Substitutions in a minibinder designed against a Thomasclavelia MarR-family transcriptional regulator

Target sequence: MTEPQWQILSKNIQLFHSFARMILTQEKLRSLTANEMEIISHIYLSKEHQTPLSISQATNMKKEAVSRSLKNLFNKKLLNKIKCPFDERSYYLIITPRGLLEMDKNYQILLKPYIFLKQELGEETFHNLIQSIEKANSLFKLYKEMESINEIL

Starting binder sequence: QAIRRLYANFDSEDDDELFNRLLEELVRAFRRRLARGADVSPSDFFAGVERLIDGESAEEFREYLRRL

Backbone model:
Amino acid sequence: MTEPQWQILSKNIQLFHSFARMILTQEKLRSLTANEMEIISHIYLSKEHQTPLSISQATNMKKEAVSRSLKNLFNKKLLNKIKCPFDERSYYLIITPRGLLEMDKNYQILLKPYIFLKQELGEETFHNLIQSIEKANSLFKLYKEMESINEIL
Amino acid sequence: QAIRRLYANFDSEDDDELFNRLLEELVRAFRRRLARGADVSPSDFFAGVERLIDGESAEEFREYLRRL
Repeated sequence: MTEPQWQILSKNIQLFHSFARMILTQEKLRSLTANEMEIISHIYLSKEHQTPLSISQATNMKKEAVSRSLKNLFNKKLLNKIKCPFDERSYYLIITPRGLLEMDKNYQILLKPYIFLKQELGEETFHNLIQSIEKANSLFKLYKEMESINEIL
Repeated sequence: QAIRRLYANFDSEDDDELFNRLLEELVRAFRRRLARGADVSPSDFFAGVERLIDGESAEEFREYLRRL
């Protein structure tokens, strides 16, 4: 027996909402904002001189948001300013031991529900889930492009 | 893993102060090299920073500084 297509799709919407709510609830346990995590991880991974401008360009954040996030990261002692040895008027942004540790803790919080799903579903089923989401995200990019083309036309 | 080595070496407020002091020693070491006309770059400086972040102890790092 098959239900009408719109009833099946409506049940799927509730299913996605339940899944998303679990993930969003886990994300509320973070001690760092999404912007702070992105900035501190960018500084750590680049392993080179970073400025508010270069961070703004790399993260797609406005300069004002970068400045607020940097101020908060300094206040939490997660970043240092160190005088540049090549120019006394410049400084480098360096992650601190607390910063690296806090970054790791916050990423572990975000990863926990996925680690649980991987353990309970098994590797193959979890892999297929992630692949299906990746395909869906790619199709949504196409969907958005088609919407933009229709607006122009 | 660098995070575990770093955590083992710099896990308290006193260790935060030590980490900052070692960074200042690195800055001074590079300024002395520049004053002597050494050909050093920002990437050389960040290689030194990476040693600390990758979990070198204060003793290991100061030995590295002495060889600069």

All structures and effects on binding described here were computed rather than measured, and they may be mistaken.

The first variant carried the binder substitutions Glu13→Asp and Phe46→Pro, and it ranked far worse than the starting design. Glu13 had formed a salt bridge with target Arg98, while Phe46, in the binder's third helix, had rested against target Lys47, Glu48, His49, Tyr92 and Ile94. The variant could not be placed reliably on the target. Proline removes the aromatic ring and tends to disrupt helices, making it the likelier cause.

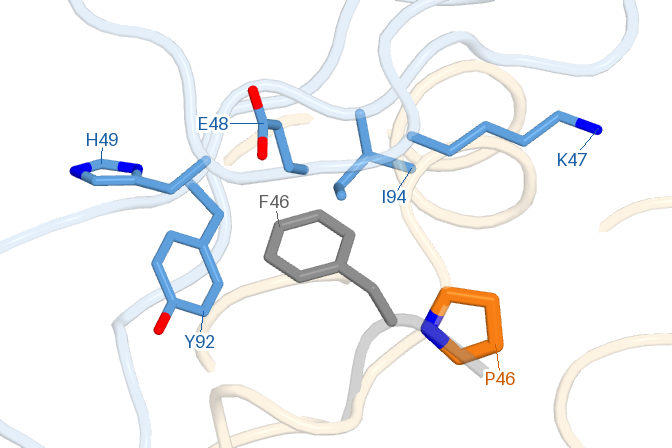
Phe46→Pro near target Lys47, Glu48, His49, Tyr92 and Ile94, with the old side chain in gray, the new one in orange and target residues in blue. Dashes in these pictures mark polar contacts in a single prediction; the text goes by what most predictions agree on, which may be fewer bonds.

With Phe30→His and Leu34→Ala in the second helix, predicted affinity was lower. His30 kept the contact with target Pro85 and also reached Phe86, but Ala34 lost leucine's contact with that ring, as did binder Pro42. Thinner hydrophobic cover over this target loop may explain the decline.

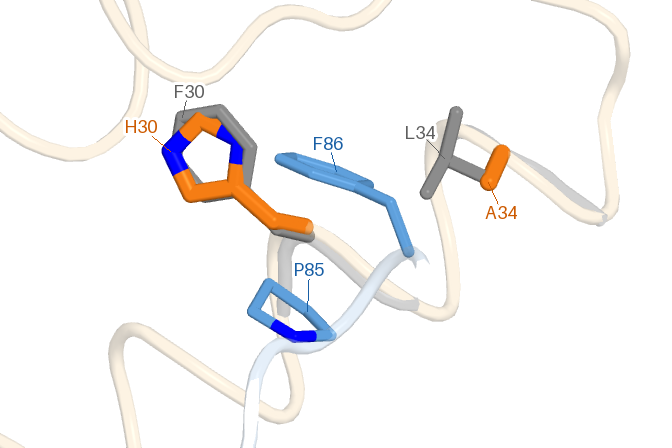
Phe30→His and Leu34→Ala beside target Pro85 and Phe86.

Leu23→Thr, Val40→Ile and Ile53→Met together were predicted to diminish binding greatly, and no dependable complex emerged. Leu23 had lain across target Ile82 and Ile94, loop residue Val40 had grazed target Phe86, and Ile53 had met target Tyr44 and Ile95. A small, polar threonine would probably cover the isoleucines poorly.

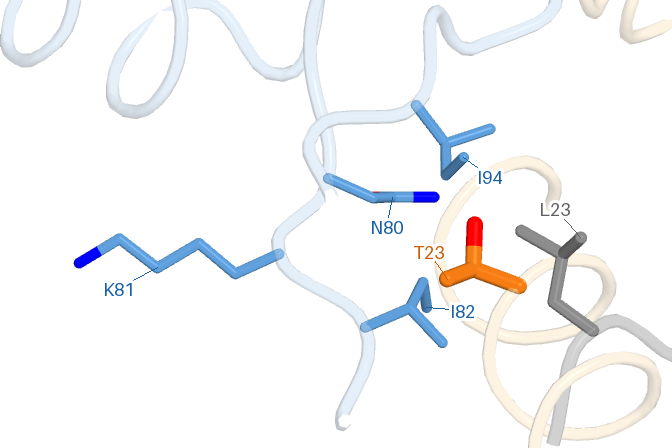
Leu23→Thr with target Asn80, Ile82 and Ile94.

The pair Phe19→Trp and Arg31→Ala ranked far worse. These second-helix residues had contacted target Pro97 and Pro85, respectively, and the variant's position on the target was uncertain. Tryptophan may have fitted the phenylalanine site badly, or alanine may have been too short to replace arginine's aliphatic stem.

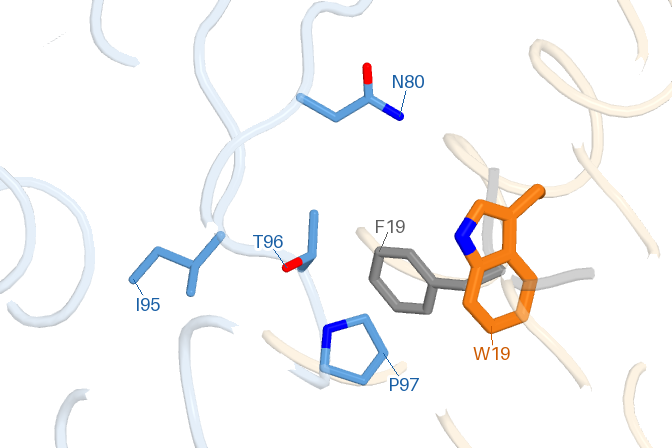
Phe19→Trp with target Asn80, Thr96 and Pro97.

For Ala2→Arg, Ser41→Thr and Phe46→Asp, predicted binding was sharply reduced, with no credible binding mode. Ala2 had made no lasting contact, and Ser41 had only brushed target Phe86. The more plausible cause was Asp46, which replaced a well-packed ring with a negative charge near target Glu48 and Ile94.

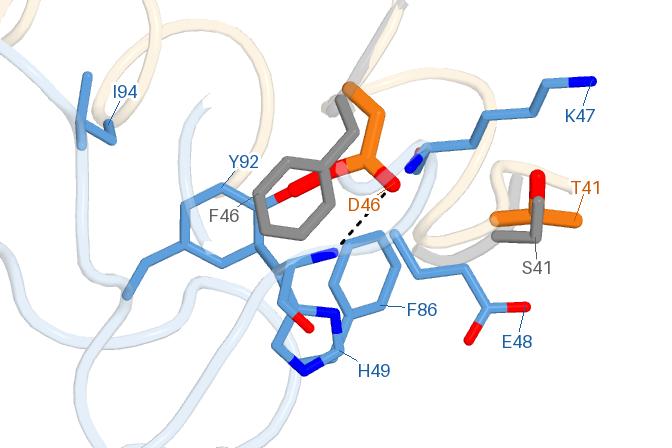
Phe46→Asp and Ser41→Thr with target Glu48, His49, Phe86, Tyr92 and Ile94.

Ile3→Arg with Asn20→Ser was predicted to be about neutral. Arg3, in the first helix, gave up the contact with target Asp104, whereas Ser20 preserved the hydrogen bond to target Asn80. Elsewhere, binder Ser12 gained a backbone hydrogen bond with target Arg98 and Phe19 reached target Thr96, while Glu13 lost its salt bridge and Phe46 left target His49. These changes may have offset one another, and the starting design remained the current lead.

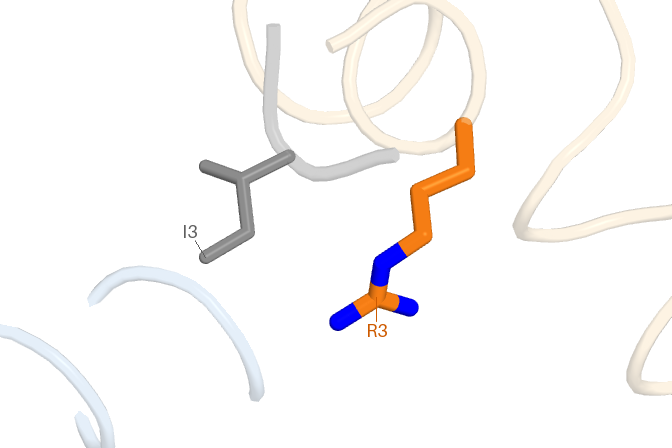
Ile3→Arg, with no target residue near enough to be drawn.

A variant combining Ser41→Arg, Phe46→His and Ile53→Phe ranked worse. Arg41 still only skimmed target Phe86, and Phe53 kept target Ile95 while exchanging Tyr44 for Leu100. The smaller, more polar His46 touched only target Lys47, from which binder Glu50 lost its packing. The shrunken footprint at position 46 was a reasonable explanation.

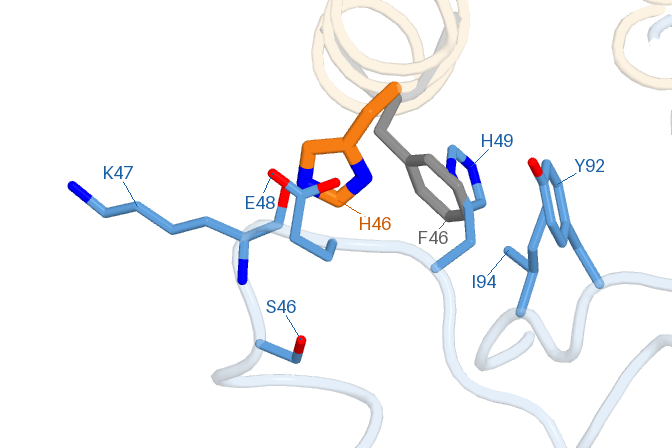
Phe46→His with target Lys47, Glu48, His49, Tyr92 and Ile94.

Tyr7→His, Phe30→Lys and Val49→Ile were predicted to be strongly deleterious. The original residues had packed against target Leu101, Pro85 and Ile94, respectively, and no trustworthy new arrangement was found. Added polarity at positions 7 and 30, or added bulk at 49, could have been responsible.

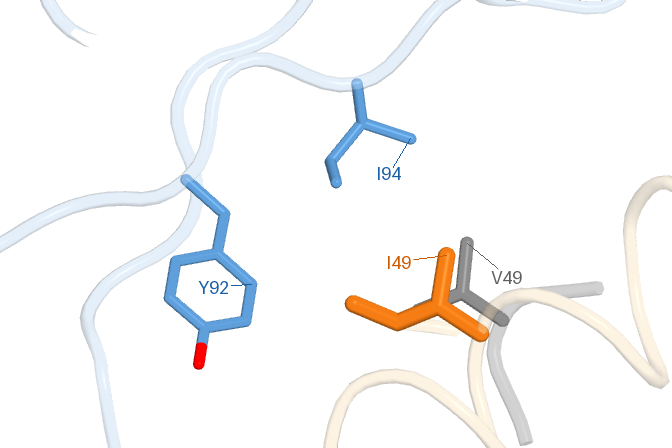
Val49→Ile with target Tyr92 and Ile94.

After Phe19→Leu and Val27→Leu, predicted affinity was much lower and the docking was unreliable. Phe19 had covered target Pro97, and Val27 had touched target Pro85. Both positions stayed hydrophobic, which suggested that shape also mattered at one or both.

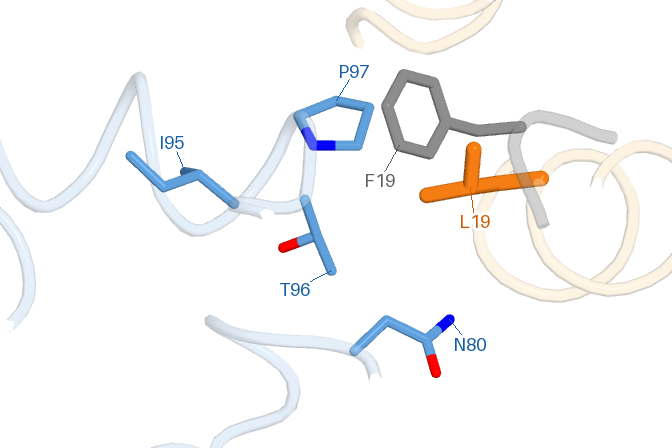
Phe19→Leu with target Asn80, Thr96 and Pro97.

Leu6→Tyr, Leu23→Phe and Ile53→Val ranked far worse, leaving the complex poorly defined. Leu6 had sat against target Pro97 and Leu100, where a ring might not fit. Phenylalanine might likewise have crowded Leu23's site on target Ile82 and Ile94, while valine shortened the side chain facing target Ile95.

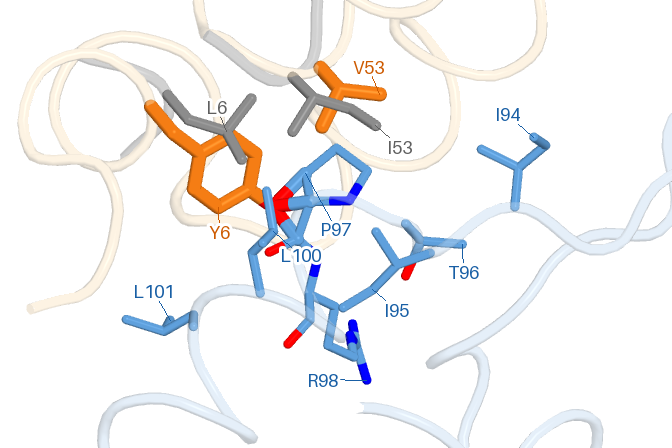
Leu6→Tyr and Ile53→Val with target Ile95, Pro97 and Leu100.

Introducing Glu13→Asp, Leu34→Ile and Phe45→Tyr greatly reduced predicted binding. Phe45, in the third helix, had nestled among target Pro85, Phe86 and Tyr92, with Leu34 also on Phe86 and Glu13 paired with Arg98. A buried hydroxyl or altered branching may have disturbed this nonpolar cluster, but no reliable structure was available to show it.

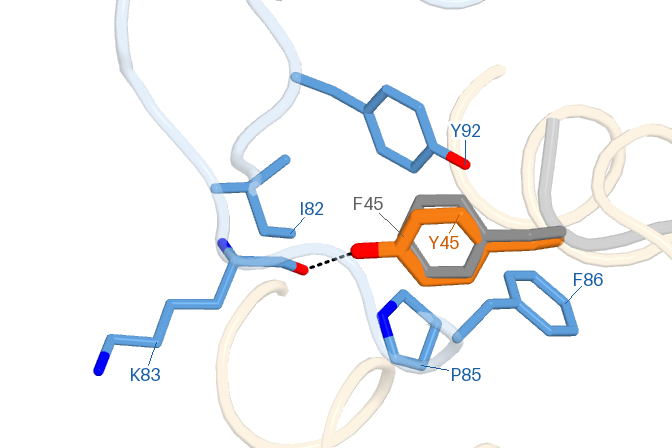
Phe45→Tyr with target Ile82, Pro85, Phe86 and Tyr92.

Phe10→Ala with Phe46→Tyr was predicted to diminish binding. Loop residue 10 no longer reached target Pro97. Tyr46 donated a hydrogen bond to the backbone of target Glu48 but lost His49 and Tyr92. Binder Ile3 and Tyr7 moved onto target Pro97 and Phe19 onto Thr96, while Leu6 lost its contacts and Glu13 its salt bridge. The gains apparently did not compensate.

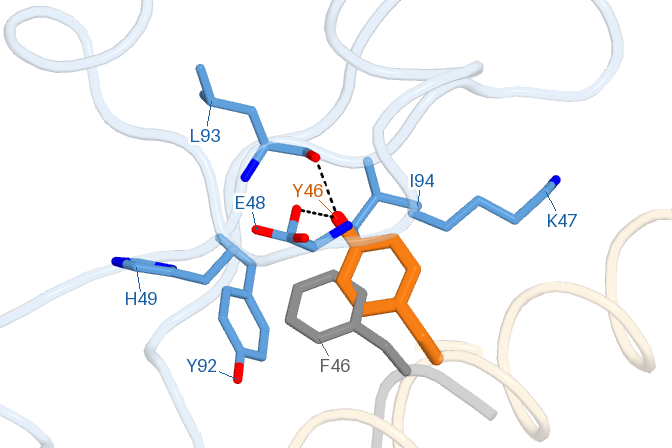
Phe46→Tyr with target Lys47, Glu48, His49, Tyr92 and Ile94.

The combination of Leu6→Glu, Arg31→Glu and Val49→Leu ranked far worse and yielded no convincing complex. Glu6 put a charge where leucine had met target Pro97 and Leu100, and Leu49 added bulk beside target Ile94. Glu31 reversed a charge near target Pro85 and Glu88, possibly causing repulsion.

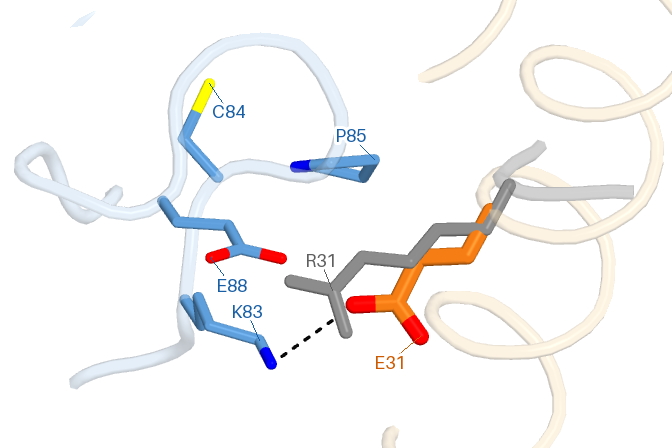
Arg31→Glu with target Pro85 and Glu88.

Predicted affinity with Asp16→Glu and Pro42→Trp was far lower, and the binder's placement was doubtful. Asp16 had been paired with target Arg98, and Pro42, early in the third helix, had touched target Phe86. Glutamate retained the charge at greater length, whereas the much larger tryptophan may have obstructed close approach.

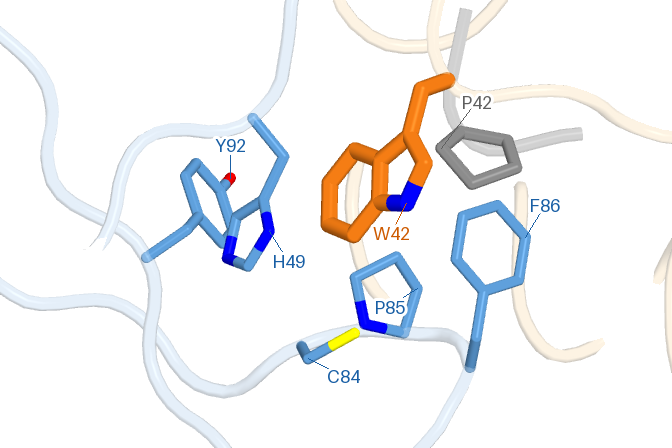
Pro42→Trp with target Pro85, Phe86 and Tyr92.

Asp16→Asn with Ile53→Glu was predicted to boost binding. In place of the salt bridge, Asn16 hydrogen-bonded to target Thr96 and the backbones of Lys77 and Arg98. Unlike a carboxylate, its amide can both donate and accept hydrogen bonds, which probably suited this site. Glu53 left target Tyr44 and Ile95 to pack against and hydrogen-bond with His49. The binder shifted, with Phe19 gaining target Ile94 and Thr96, Asn20 packing against Asn80, and Leu6 and Tyr7 losing their contacts. Neither substitution could be credited alone, and both passed into the current lead.

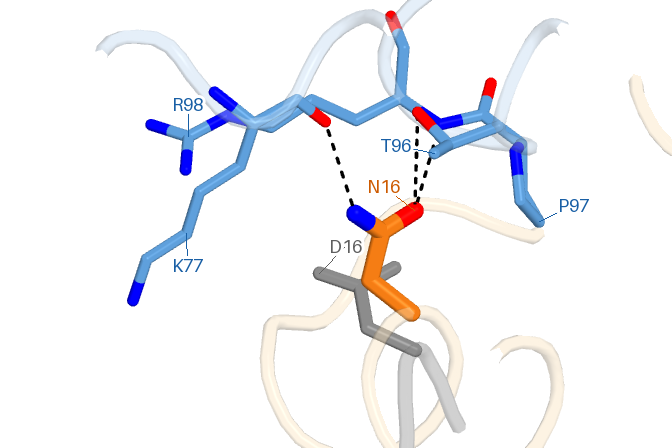
Asp16→Asn with target Lys77, Thr96 and Arg98.

On that background, Ser12→Ile, Glu13→Asp and Asp15→Gln improved predicted binding. Ser12, in the second helix, had lacked a stable contact, but Ile12 packed against target Pro97, Arg98 and Leu101, plausibly supplying the gain through hydrophobic burial. Asp13 retained the salt bridge to target Arg98 but not one that Glu13 had made to Lys77, and the previously unengaged position 15 now grazed target Pro97. Binder Phe10 lost Pro97, and Glu53 lost its packing against target His49. Asp13 was thus tolerated here, despite its presence in earlier poor variants. This design became the current lead.

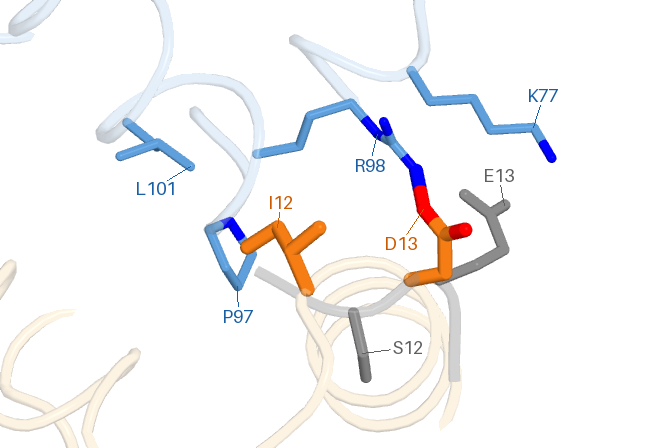
Ser12→Ile and Glu13→Asp with target Lys77, Pro97, Arg98 and Leu101.

Arg5→Glu, Asn16→Gln and Ser41→Thr ranked worse than the current lead. Position 5 remained out of contact and position 41 peripheral. Gln16 kept asparagine's hydrogen bonds, but it and binder Phe19 stopped packing against target Thr96. Asn20 lost its packing on target Asn80 and Arg31 a salt bridge to target Glu88, although Phe45 and Phe46 gained contacts. The longer amide may have loosened the second helix's fit.

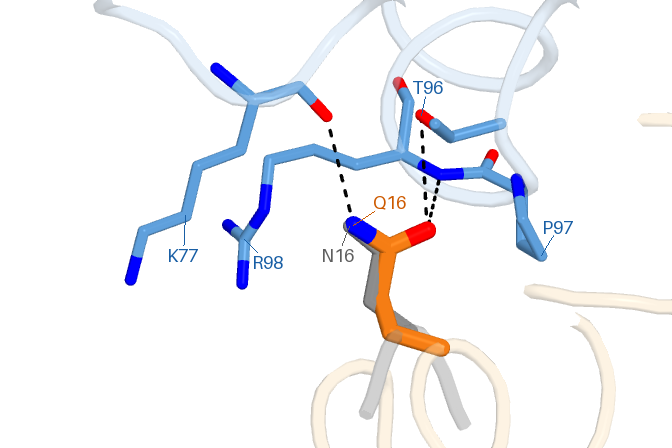
Asn16→Gln with target Lys77, Thr96 and Arg98.

Ile3→Phe with Phe46→Arg was predicted to be deleterious. Phe3 reached target Thr96, Pro97 and Leu100, where isoleucine had made only glancing contact. Arg46, however, kept target His49 while losing Cys84 and Tyr92, and smaller gains and losses occurred elsewhere. As with the other replacements at position 46, the loss of phenylalanine's packing seemed the likeliest cost.

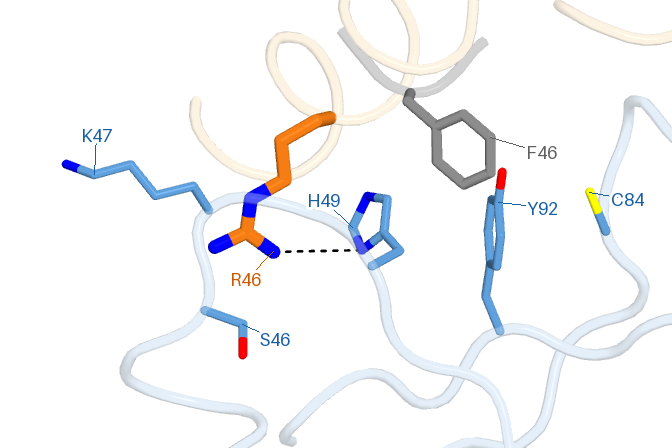
Phe46→Arg with target His49, Cys84 and Tyr92.

With Phe19→Tyr, Arg31→Tyr and Val49→Ile, the design ranked far worse and had no well-supported bound structure. Phe19 had fitted against target Ile94, Thr96 and Pro97, perhaps leaving little room for a hydroxyl. Tyr31 could not reproduce the salt bridge to target Glu88, and Ile49 enlarged a side chain that by then touched target His49.

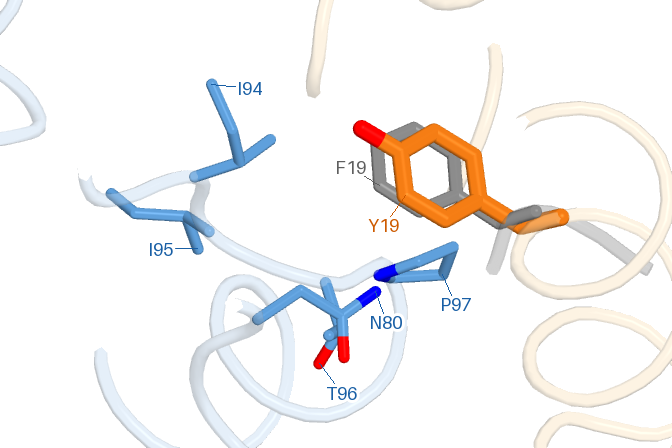
Phe19→Tyr with target Ile94, Thr96 and Pro97.

The best design overall carried Ser12→Ile, Glu13→Asp, Asp15→Gln, Asp16→Asn and Ile53→Glu. It ranked far better than the starting design, and its interface was predicted with confidence.

Final binder sequence: QAIRRLYANFDIDDQNELFNRLLEELVRAFRRRLARGADVSPSDFFAGVERLEDGESAEEFREYLRRL

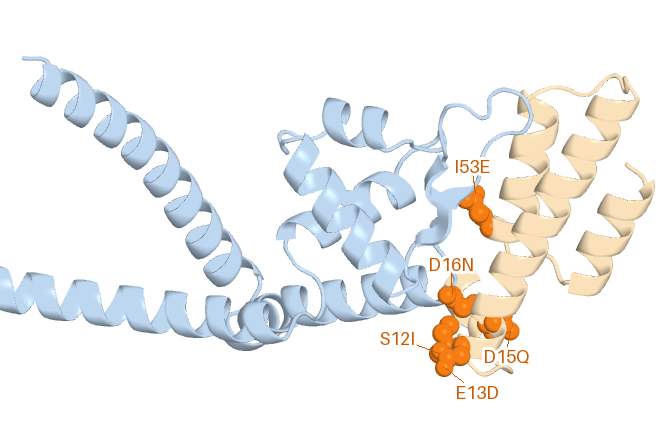
The whole final complex, with the target in pale blue, the binder in pale orange and side chains that differ from the start as orange spheres.

The predictions favored a closely fitted hydrophobic surface with specific polar contacts along its edges. Binder Ile12 and Phe19 covered the region around target Pro97, and Leu23 spanned target Ile82 and Ile94. Phe30, Leu34, Pro42 and Phe45 enclosed the target's Pro85–Phe86 loop, while Phe46 lay against target His49, Cys84 and Tyr92. The preferred polar residues were a short amide at binder position 16 for target Thr96 and nearby backbone, an acid at 13 for target Arg98, arginine at 31 for target Glu88 and glutamate at 53 for target His49. Either asparagine or serine at 20 could hydrogen-bond to target Asn80.

The predictions disfavored replacing binder Phe19 or Phe46, even with other aromatic residues, as well as altering Leu23 or Arg31, enlarging Pro42 or Val49, and putting charges on nonpolar contacts. Because every variant combined substitutions, these preferences remained inferences, best supported where several different replacements all fared poorly.